Side-chain replacements in an antibody Fv against a RelE/ParE family toxin

The target was a type II toxin-antitoxin system RelE/ParE family toxin from Bacillota: MKSKSSKDARIQYNQILFYIDLLAKNGTNLPVNITKHLEEDIWELRPGNNRVFYFYYDESQYVLLHHFRKKSQKTPNREIARAKAERDDYIRQKEAEQ

The starting heavy and light chains, each numbered sequentially, were: VH: EVQLVQSGAEVKKPGASVKVSCKASGYTFTNYAIYWVRQAPGQGLEWIGEIKPQEGETNFNEKFKSRATLTVDTSTSTAYLELSSLRSEDTAVYYCARISYRDYWGQGTLVTVSS VL: DIQMTQSPSSLSASVGDRVTITCKASQNIVSELAWFQQKPGKAPKGLIYSADLLQSGVPSRFSGSGSGTDFTLTISSLQPEDFATYYCQQYYSNEKTFGQGTKVEIK

Here is the predicted structure of the unmutated complex.
């Protein structure tokens, strides 16, 4: 159990990193099985059963918000709402620094 | 510089259709949804719908769902609104917008529906 | 669909006045509310999103507050360029809706 969990966790981590690299190299010009536009400016990367939420800030950088491992086909509305809140917090922080 | 440039004014008869274009520049078109909003003379803003350029996925104000079609052409970075079965109450300025933590609006397109 | 009700429908104010506009949602929209300014013959301009976050370039005399169903736009010291119509908009649901607008006029 633990060795399978540790190996599975390493595989998931490497998949997430690979998809982040794909995003960095290609932007959102990727197939929908790799990244998908969700709502407004919120997007998700789709490494395996993991979902990594992000948005594009200031026309210059992709900002990663959070990830979760989904158990069904549909991304839960709760996770999308959390992503929007995290985007807003990021922007609030950025405006306070300026 | 982000710009949304809309097609020119249109005059239509009741029962016709109109297609308004919105050409985007200065940003990655596929990264953001496009909203369509209208404003009848002397009236407030009314949200029509939105489109996500990646796969053309849409959401609509229920009032327009049966008559409005939203499309994009990603090769030209252009969004389109088509409204069919026009009536006199459809006379309005039609806006496209890219709305997020920074919003950008087209200049508006006047559509006049009169016999 | 979620109805947005603004108060007042119009108001008259002098330069330097503190102006407050309210927006009430027919159901809880958390903080997914934006405020827009529109001058005659012009496209709307975003002022505030997420109830209280200023858009880039918006003067600090504008502020927003509220959550749930009750929201407020405040202009702390009205300037000549602030005479306009103001709209709130919820973007919590898939079907976005605007309030009916509040016209701010010179007294």

Every structure and outcome here reflects a computed view of the interface, and none was measured in a laboratory.

Design 1. When heavy Lys52Tyr/light Leu54Glu was introduced, the predicted complex was far weaker. Heavy Lys52 had rested against target His37 and hydrogen-bonded to the backbone of target Leu38, whereas light Leu54 only grazed target Glu95. Losing the lysine's bond may have mattered, but the variant could not be placed reliably. The starting sequence remained the parent, the best design so far.

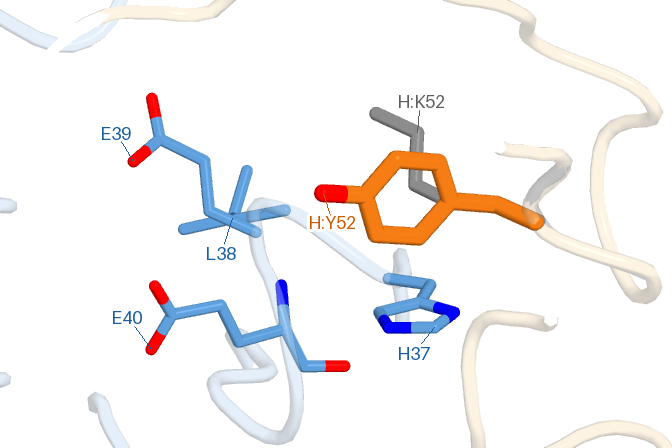
Heavy Lys52Tyr is overlaid on the parent's pose near target His37 and Leu38, with the old side chain gray, the new one orange and target residues blue. Here and below, any dashes link polar atoms that lie close in one sampled model; some don't hold up in repeat predictions, and the text doesn't count them.

Design 2. Predicted binding with heavy Asn31Tyr/Tyr32Glu held about level. Heavy Tyr31 gave up a hydrogen bond to target Thr28 but spread over target Asp41, Trp43, Phe55 and Tyr56. Heavy Glu32 lost the tyrosine's bonds to target Tyr56 and Glu59 and brought a negative charge near target Asp41. Gains and losses plausibly cancelled, and the parent was kept.

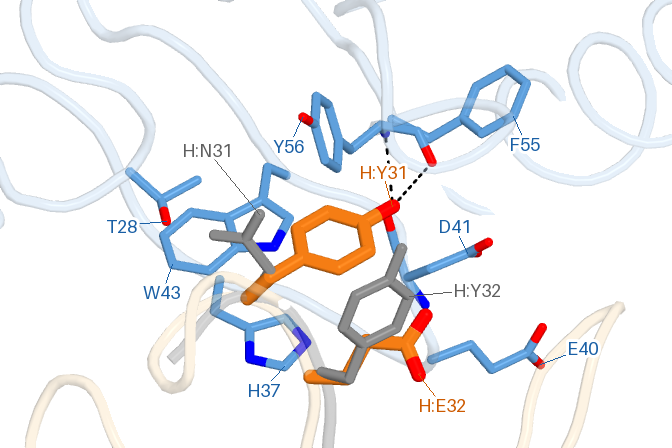
Heavy Asn31Tyr/Tyr32Glu is shown with target Thr28, Asp41, Trp43 and Tyr56.

Design 3. The modelled interaction of the heavy Gln54Tyr/Ser100Arg variant lost much strength against the parent. Heavy Gln54 had hydrogen-bonded to the target backbone at Thr35 and His37, and heavy Ser100 had touched target Asp41. Larger side chains may not have fitted, although no dependable structure emerged to show this. Neither was retained.

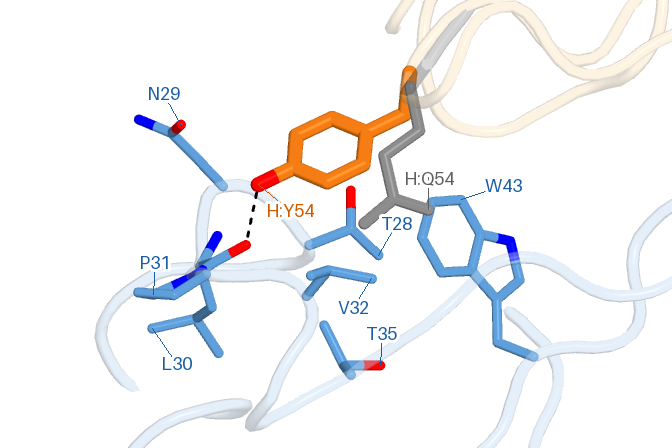
Heavy Gln54Tyr is shown with target Val32, Thr35 and Trp43.

Design 4. With heavy Tyr27Asn/light Glu32Tyr, the predicted complex was tighter. Light Glu32 had formed a salt bridge with target Lys84 but also sat near target Glu40. Tyrosine lay against the lysine without that like-charge pairing, a plausible benefit. Heavy Asn27 lost a marginal contact with target Glu59, while neighboring heavy Thr28 gained one with target Tyr56. This design became the parent.

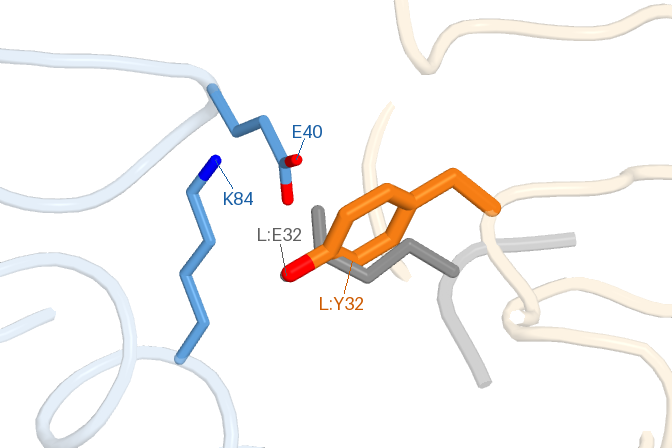
Light Glu32Tyr is shown with target Glu40 and Lys84.

Design 5. Computed binding with heavy Ala33Pro/Ser100Thr improved. Alanine had scarcely reached target His37, whereas the proline ring packed against both His37 and Glu40. Heavy Thr100 stayed on target Asp41, and heavy Pro53 gained contact with target His37 and Trp43. The closer fit apparently outweighed a lost hydrogen bond between heavy Thr30 and target Thr28. Both replacements were carried forward.

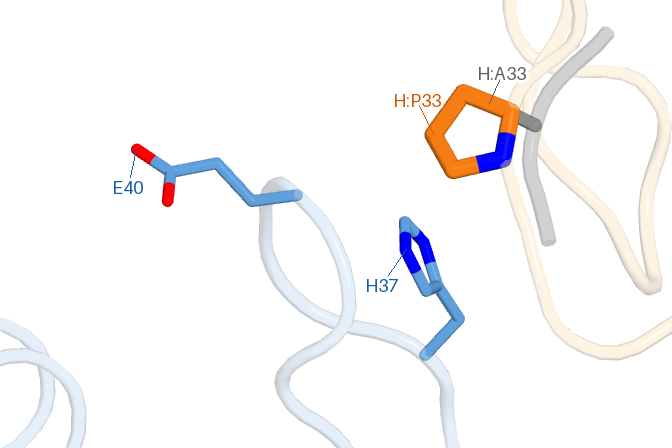
Heavy Ala33Pro is shown with target His37 and Glu40.

Design 6. The interaction made by the heavy Arg98Gln/Tyr101Asn variant was predicted to be far weaker than the parent's. Heavy Arg98 had paired with target Glu59, while heavy Tyr101 had contacted target Tyr57 and Ile91 and bonded to the backbone of Asp58. The amides offered neither charge nor ring, perhaps explaining why no reliable pose emerged. Both were dropped.

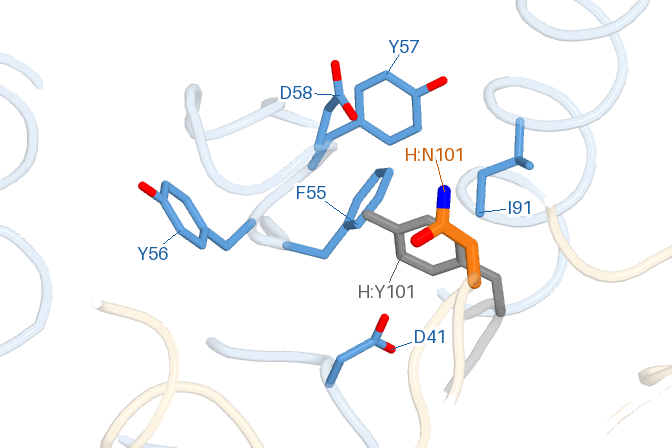
Heavy Tyr101Asn is overlaid on the parent's pose near target Tyr57, Asp58 and Ile91.

Design 7. When light Ser31Asn was introduced, the modelled complex was tighter. Neither side chain made a lasting contact with the target, and the only change noted elsewhere was that light Leu53 lost its packing against target Arg92. The contacts did not explain the gain. Light Asn31 joined the parent.

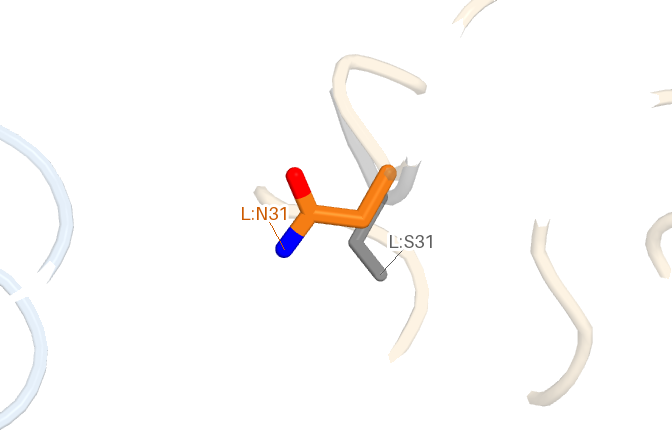
Light Ser31Asn is shown with no target residue near enough to draw.

Design 8. Predicted binding with heavy Tyr101Met worsened. Methionine kept the packing against target Tyr57 and Ile91 and added Phe55, but lost the hydrogen bond to the backbone of target Asp58. Heavy Val2, Tyr32 and Thr100 also lost contacts, although the light chain gained some with target Arg92. This single replacement, which was discarded, suggested that hydrophobic packing could not substitute for tyrosine's ring and hydroxyl together.

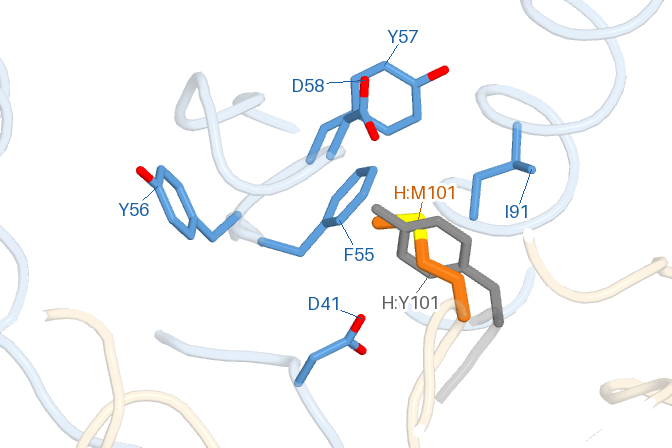
Heavy Tyr101Met is shown with target Phe55, Tyr57, Asp58 and Ile91.

Design 9. The computed interaction of the heavy Asn31Ser/light Leu53Phe variant lost strength against the parent. Serine preserved the hydrogen bonds to target Thr28 and Trp43. Light Phe53 lay along target Ile91, Arg92 and Glu95, where leucine had touched Asp88. The ring may have suited this helix less well, but the contacts gave no clear cause. The parent stood.

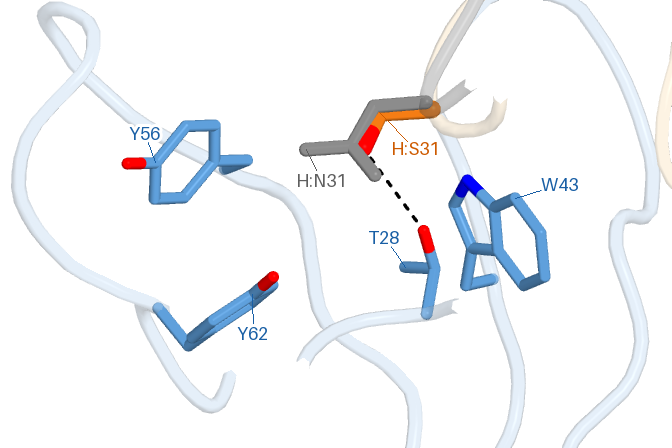
Heavy Asn31Ser is shown with target Thr28 and Trp43.

Design 10. With heavy Arg98Asn/light Tyr32Asp, the predicted complex was weaker. Heavy Asn98 lost the salt bridge to target Glu59. Light Asp32 formed one with target Lys84 but put a negative charge back beside target Glu40, as the starting glutamate had done. Either the lost bridge or the renewed repulsion could have contributed, and neither replacement was kept.

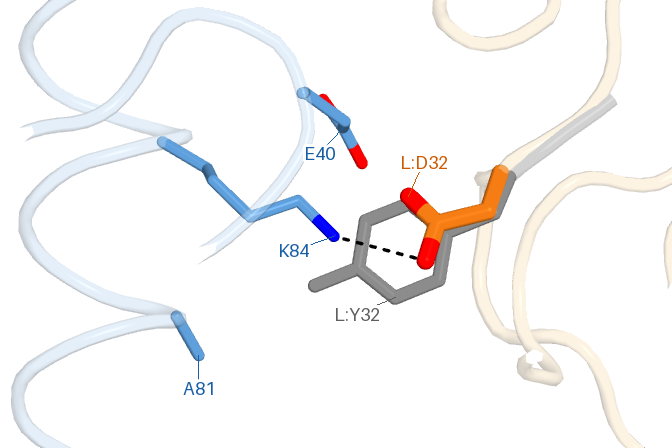
Light Tyr32Asp is shown with target Glu40, Ala81 and Lys84.

Design 11. Modelled binding with heavy Thr30Gly/light Tyr91Phe improved. Heavy position 30 still only brushed target Thr28 and Trp43, and the ring at light 91 still lay against target Glu40. Elsewhere, light Tyr49 gained a hydrogen bond to target Glu40, light Asp52 a salt bridge to target Arg92, and heavy Tyr101 contact with target Phe55. The benefit may therefore have been indirect. Both replacements entered the parent.

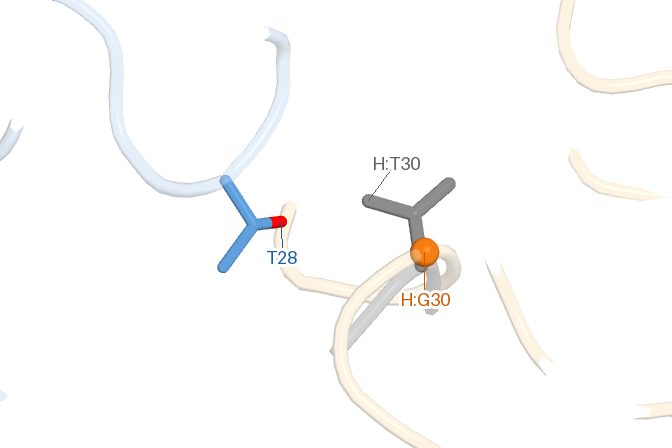
Heavy Thr30Gly is shown with target Thr28.

Design 12. The heavy Tyr104Arg/light Leu53Pro variant made a weaker predicted interaction than the parent. Light Leu53 had by now covered target Asp88, Ile91 and Arg92, whereas proline hardly reached Arg92. Heavy Arg104 lost a faint contact with target Glu59, and heavy Lys52 lost its bond to target Leu38. Uncovering the helix was a likely cost, and the pair was dropped.

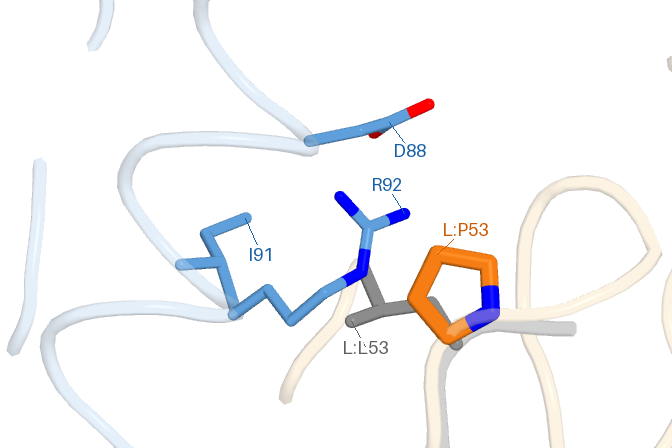
Light Leu53Pro is shown with target Asp88, Ile91 and Arg92.

Design 13. When heavy Tyr32Ile/light Asp52Gly was introduced, the computed complex was far weaker. Isoleucine still touched target Asp41, but glycine could not keep the salt bridge to target Arg92. The bridge between heavy Arg98 and target Glu59 also disappeared. Losing a charge pair on each chain may explain the large drop. The parent was unchanged.

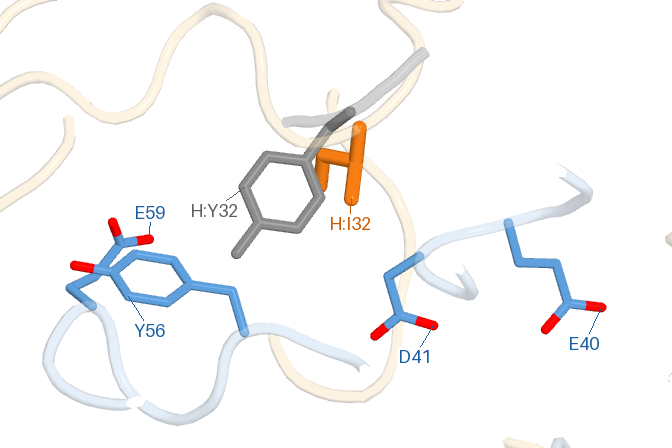
Heavy Tyr32Ile is shown with target Asp41, Tyr56 and Glu59.

Design 14. Predicted binding with heavy Pro53Arg/Tyr101Arg worsened sharply. Heavy Arg53 gave up proline's packing against target His37 and Trp43 and merely grazed Asn29. Heavy Arg101 gained a salt bridge to target Asp41, but approached the like-charged target Arg87 and lost the backbone bond to target Asp58. The new bridge apparently could not repay these costs, and both arginines were discarded.

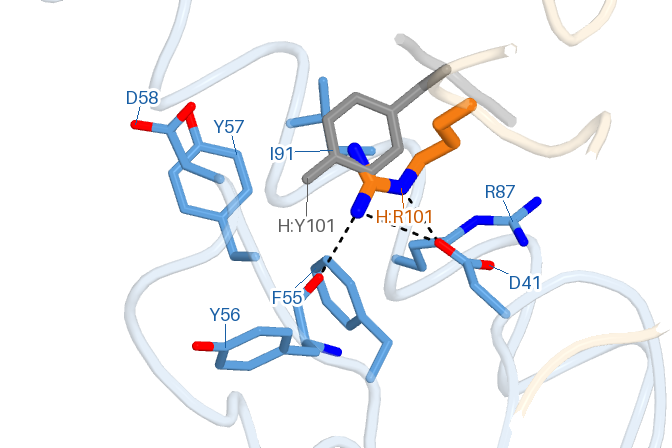
Heavy Tyr101Arg is shown with target Asp41, Asp58, Arg87 and Ile91.

Design 15. The modelled interaction of the heavy Asn27Tyr/Thr100Ser variant roughly kept the parent's strength. Both replacements restored starting residues. Heavy Tyr27 packed against target Glu59, heavy Ser100 only skimmed target Asp41, and nearby hydrogen bonds formed as heavy Pro53 lost its packing. This hinted that light Tyr32 and heavy Pro33 had mattered more in designs 4 and 5, although the reversions could have offset each other. The parent was retained.

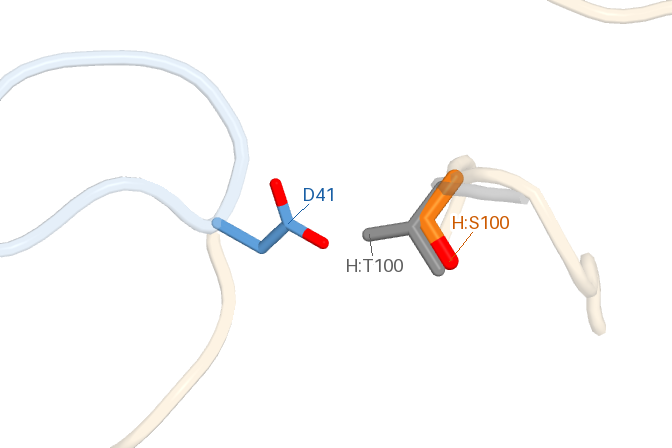
Heavy Thr100Ser is shown with target Asp41.

Design 16. With heavy Tyr32Ile/Tyr101Met, the predicted complex was far weaker. The tyrosines had together engaged target Asp41, Phe55, Tyr57, Asp58 and Ile91, and the variant yielded no trustworthy structure. Methionine alone had cost less in design 8, so isoleucine probably added to the loss, though the parents differed. Neither was carried forward.

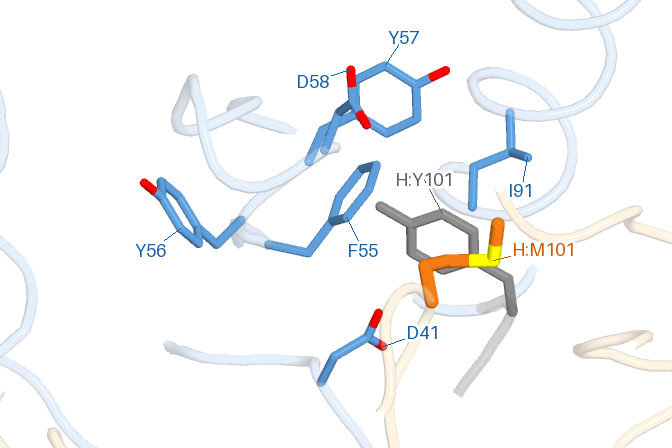
Heavy Tyr101Met is shown with target Asp41, Phe55, Tyr57 and Ile91.

Design 17. Computed binding with light Tyr49Asn/Ser50Ile worsened greatly. The shorter light Asn49 lost the hydrogen bond to target Glu40. Light Ile50 traded a hydrogen bond to target Asp88 for packing against Asp88 and Arg92. Two target carboxylates thus lost hydroxyl partners, for which nonpolar contact was probably poor compensation. The parent stayed as it was.

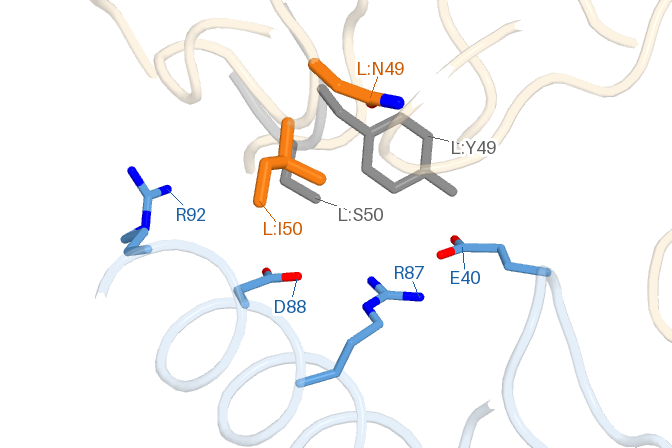
Light Tyr49Asn/Ser50Ile is shown with target Glu40, Asp88 and Arg92.

Design 18. The predicted interaction of the heavy Tyr32Leu/Tyr101Lys variant lost strength against the parent. Leucine maintained contact with target Asp41. Lysine still touched target Ile91 and formed a salt bridge with Glu95, but left target Phe55, Tyr57 and the Asp58 backbone. Again, a new charge pair seemed insufficient to replace the lost contacts, and the variant was dropped.

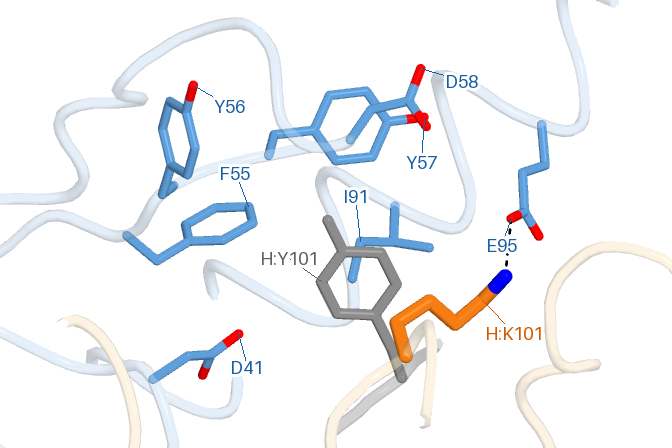
Heavy Tyr101Lys is shown with target Tyr57, Asp58, Ile91 and Glu95.

Design 11 was the best overall, with a confidently modelled interface and far better predicted binding than the start. It carried heavy Tyr27Asn/Thr30Gly/Ala33Pro/Ser100Thr and light Ser31Asn/Glu32Tyr/Tyr91Phe.

Its sequences were: VH: EVQLVQSGAEVKKPGASVKVSCKASGNTFGNYPIYWVRQAPGQGLEWIGEIKPQEGETNFNEKFKSRATLTVDTSTSTAYLELSSLRSEDTAVYYCARITYRDYWGQGTLVTVSS VL: DIQMTQSPSSLSASVGDRVTITCKASQNIVNYLAWFQQKPGKAPKGLIYSADLLQSGVPSRFSGSGSGTDFTLTISSLQPEDFATYYCQQFYSNEKTFGQGTKVEIK

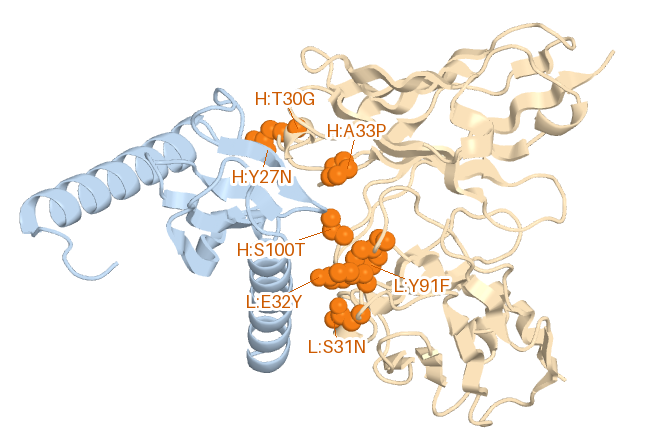
The final complex is shown with the target pale blue, the binder pale orange and side chains that differ from the start as orange spheres.

The predictions favored tyrosine at heavy 101, combining packing on target Phe55, Tyr57 and Ile91 with a backbone hydrogen bond. They favored heavy Pro33 and Pro53 against target His37, with heavy Lys52 and Gln54 bonding to the nearby target backbone. Heavy Arg98, heavy Arg102 (never varied) and light Asp52 supplied opposite charges for target Glu59, Asp58 and Arg92, respectively. On the light chain, the preferred set also included hydroxyls at 49 and 50, leucine at 53, uncharged aromatics at 32 and 91, and, for unexplained reasons, asparagine at 31.

The predictions disfavored an acid at light 32 near target Glu40, aliphatic residues at heavy 32, bulky replacements at heavy 52 to 54, and every alternative tried at heavy 101. Most of these preferences came from paired replacements, so only those at heavy 101 and light 31 had the support of a change made alone.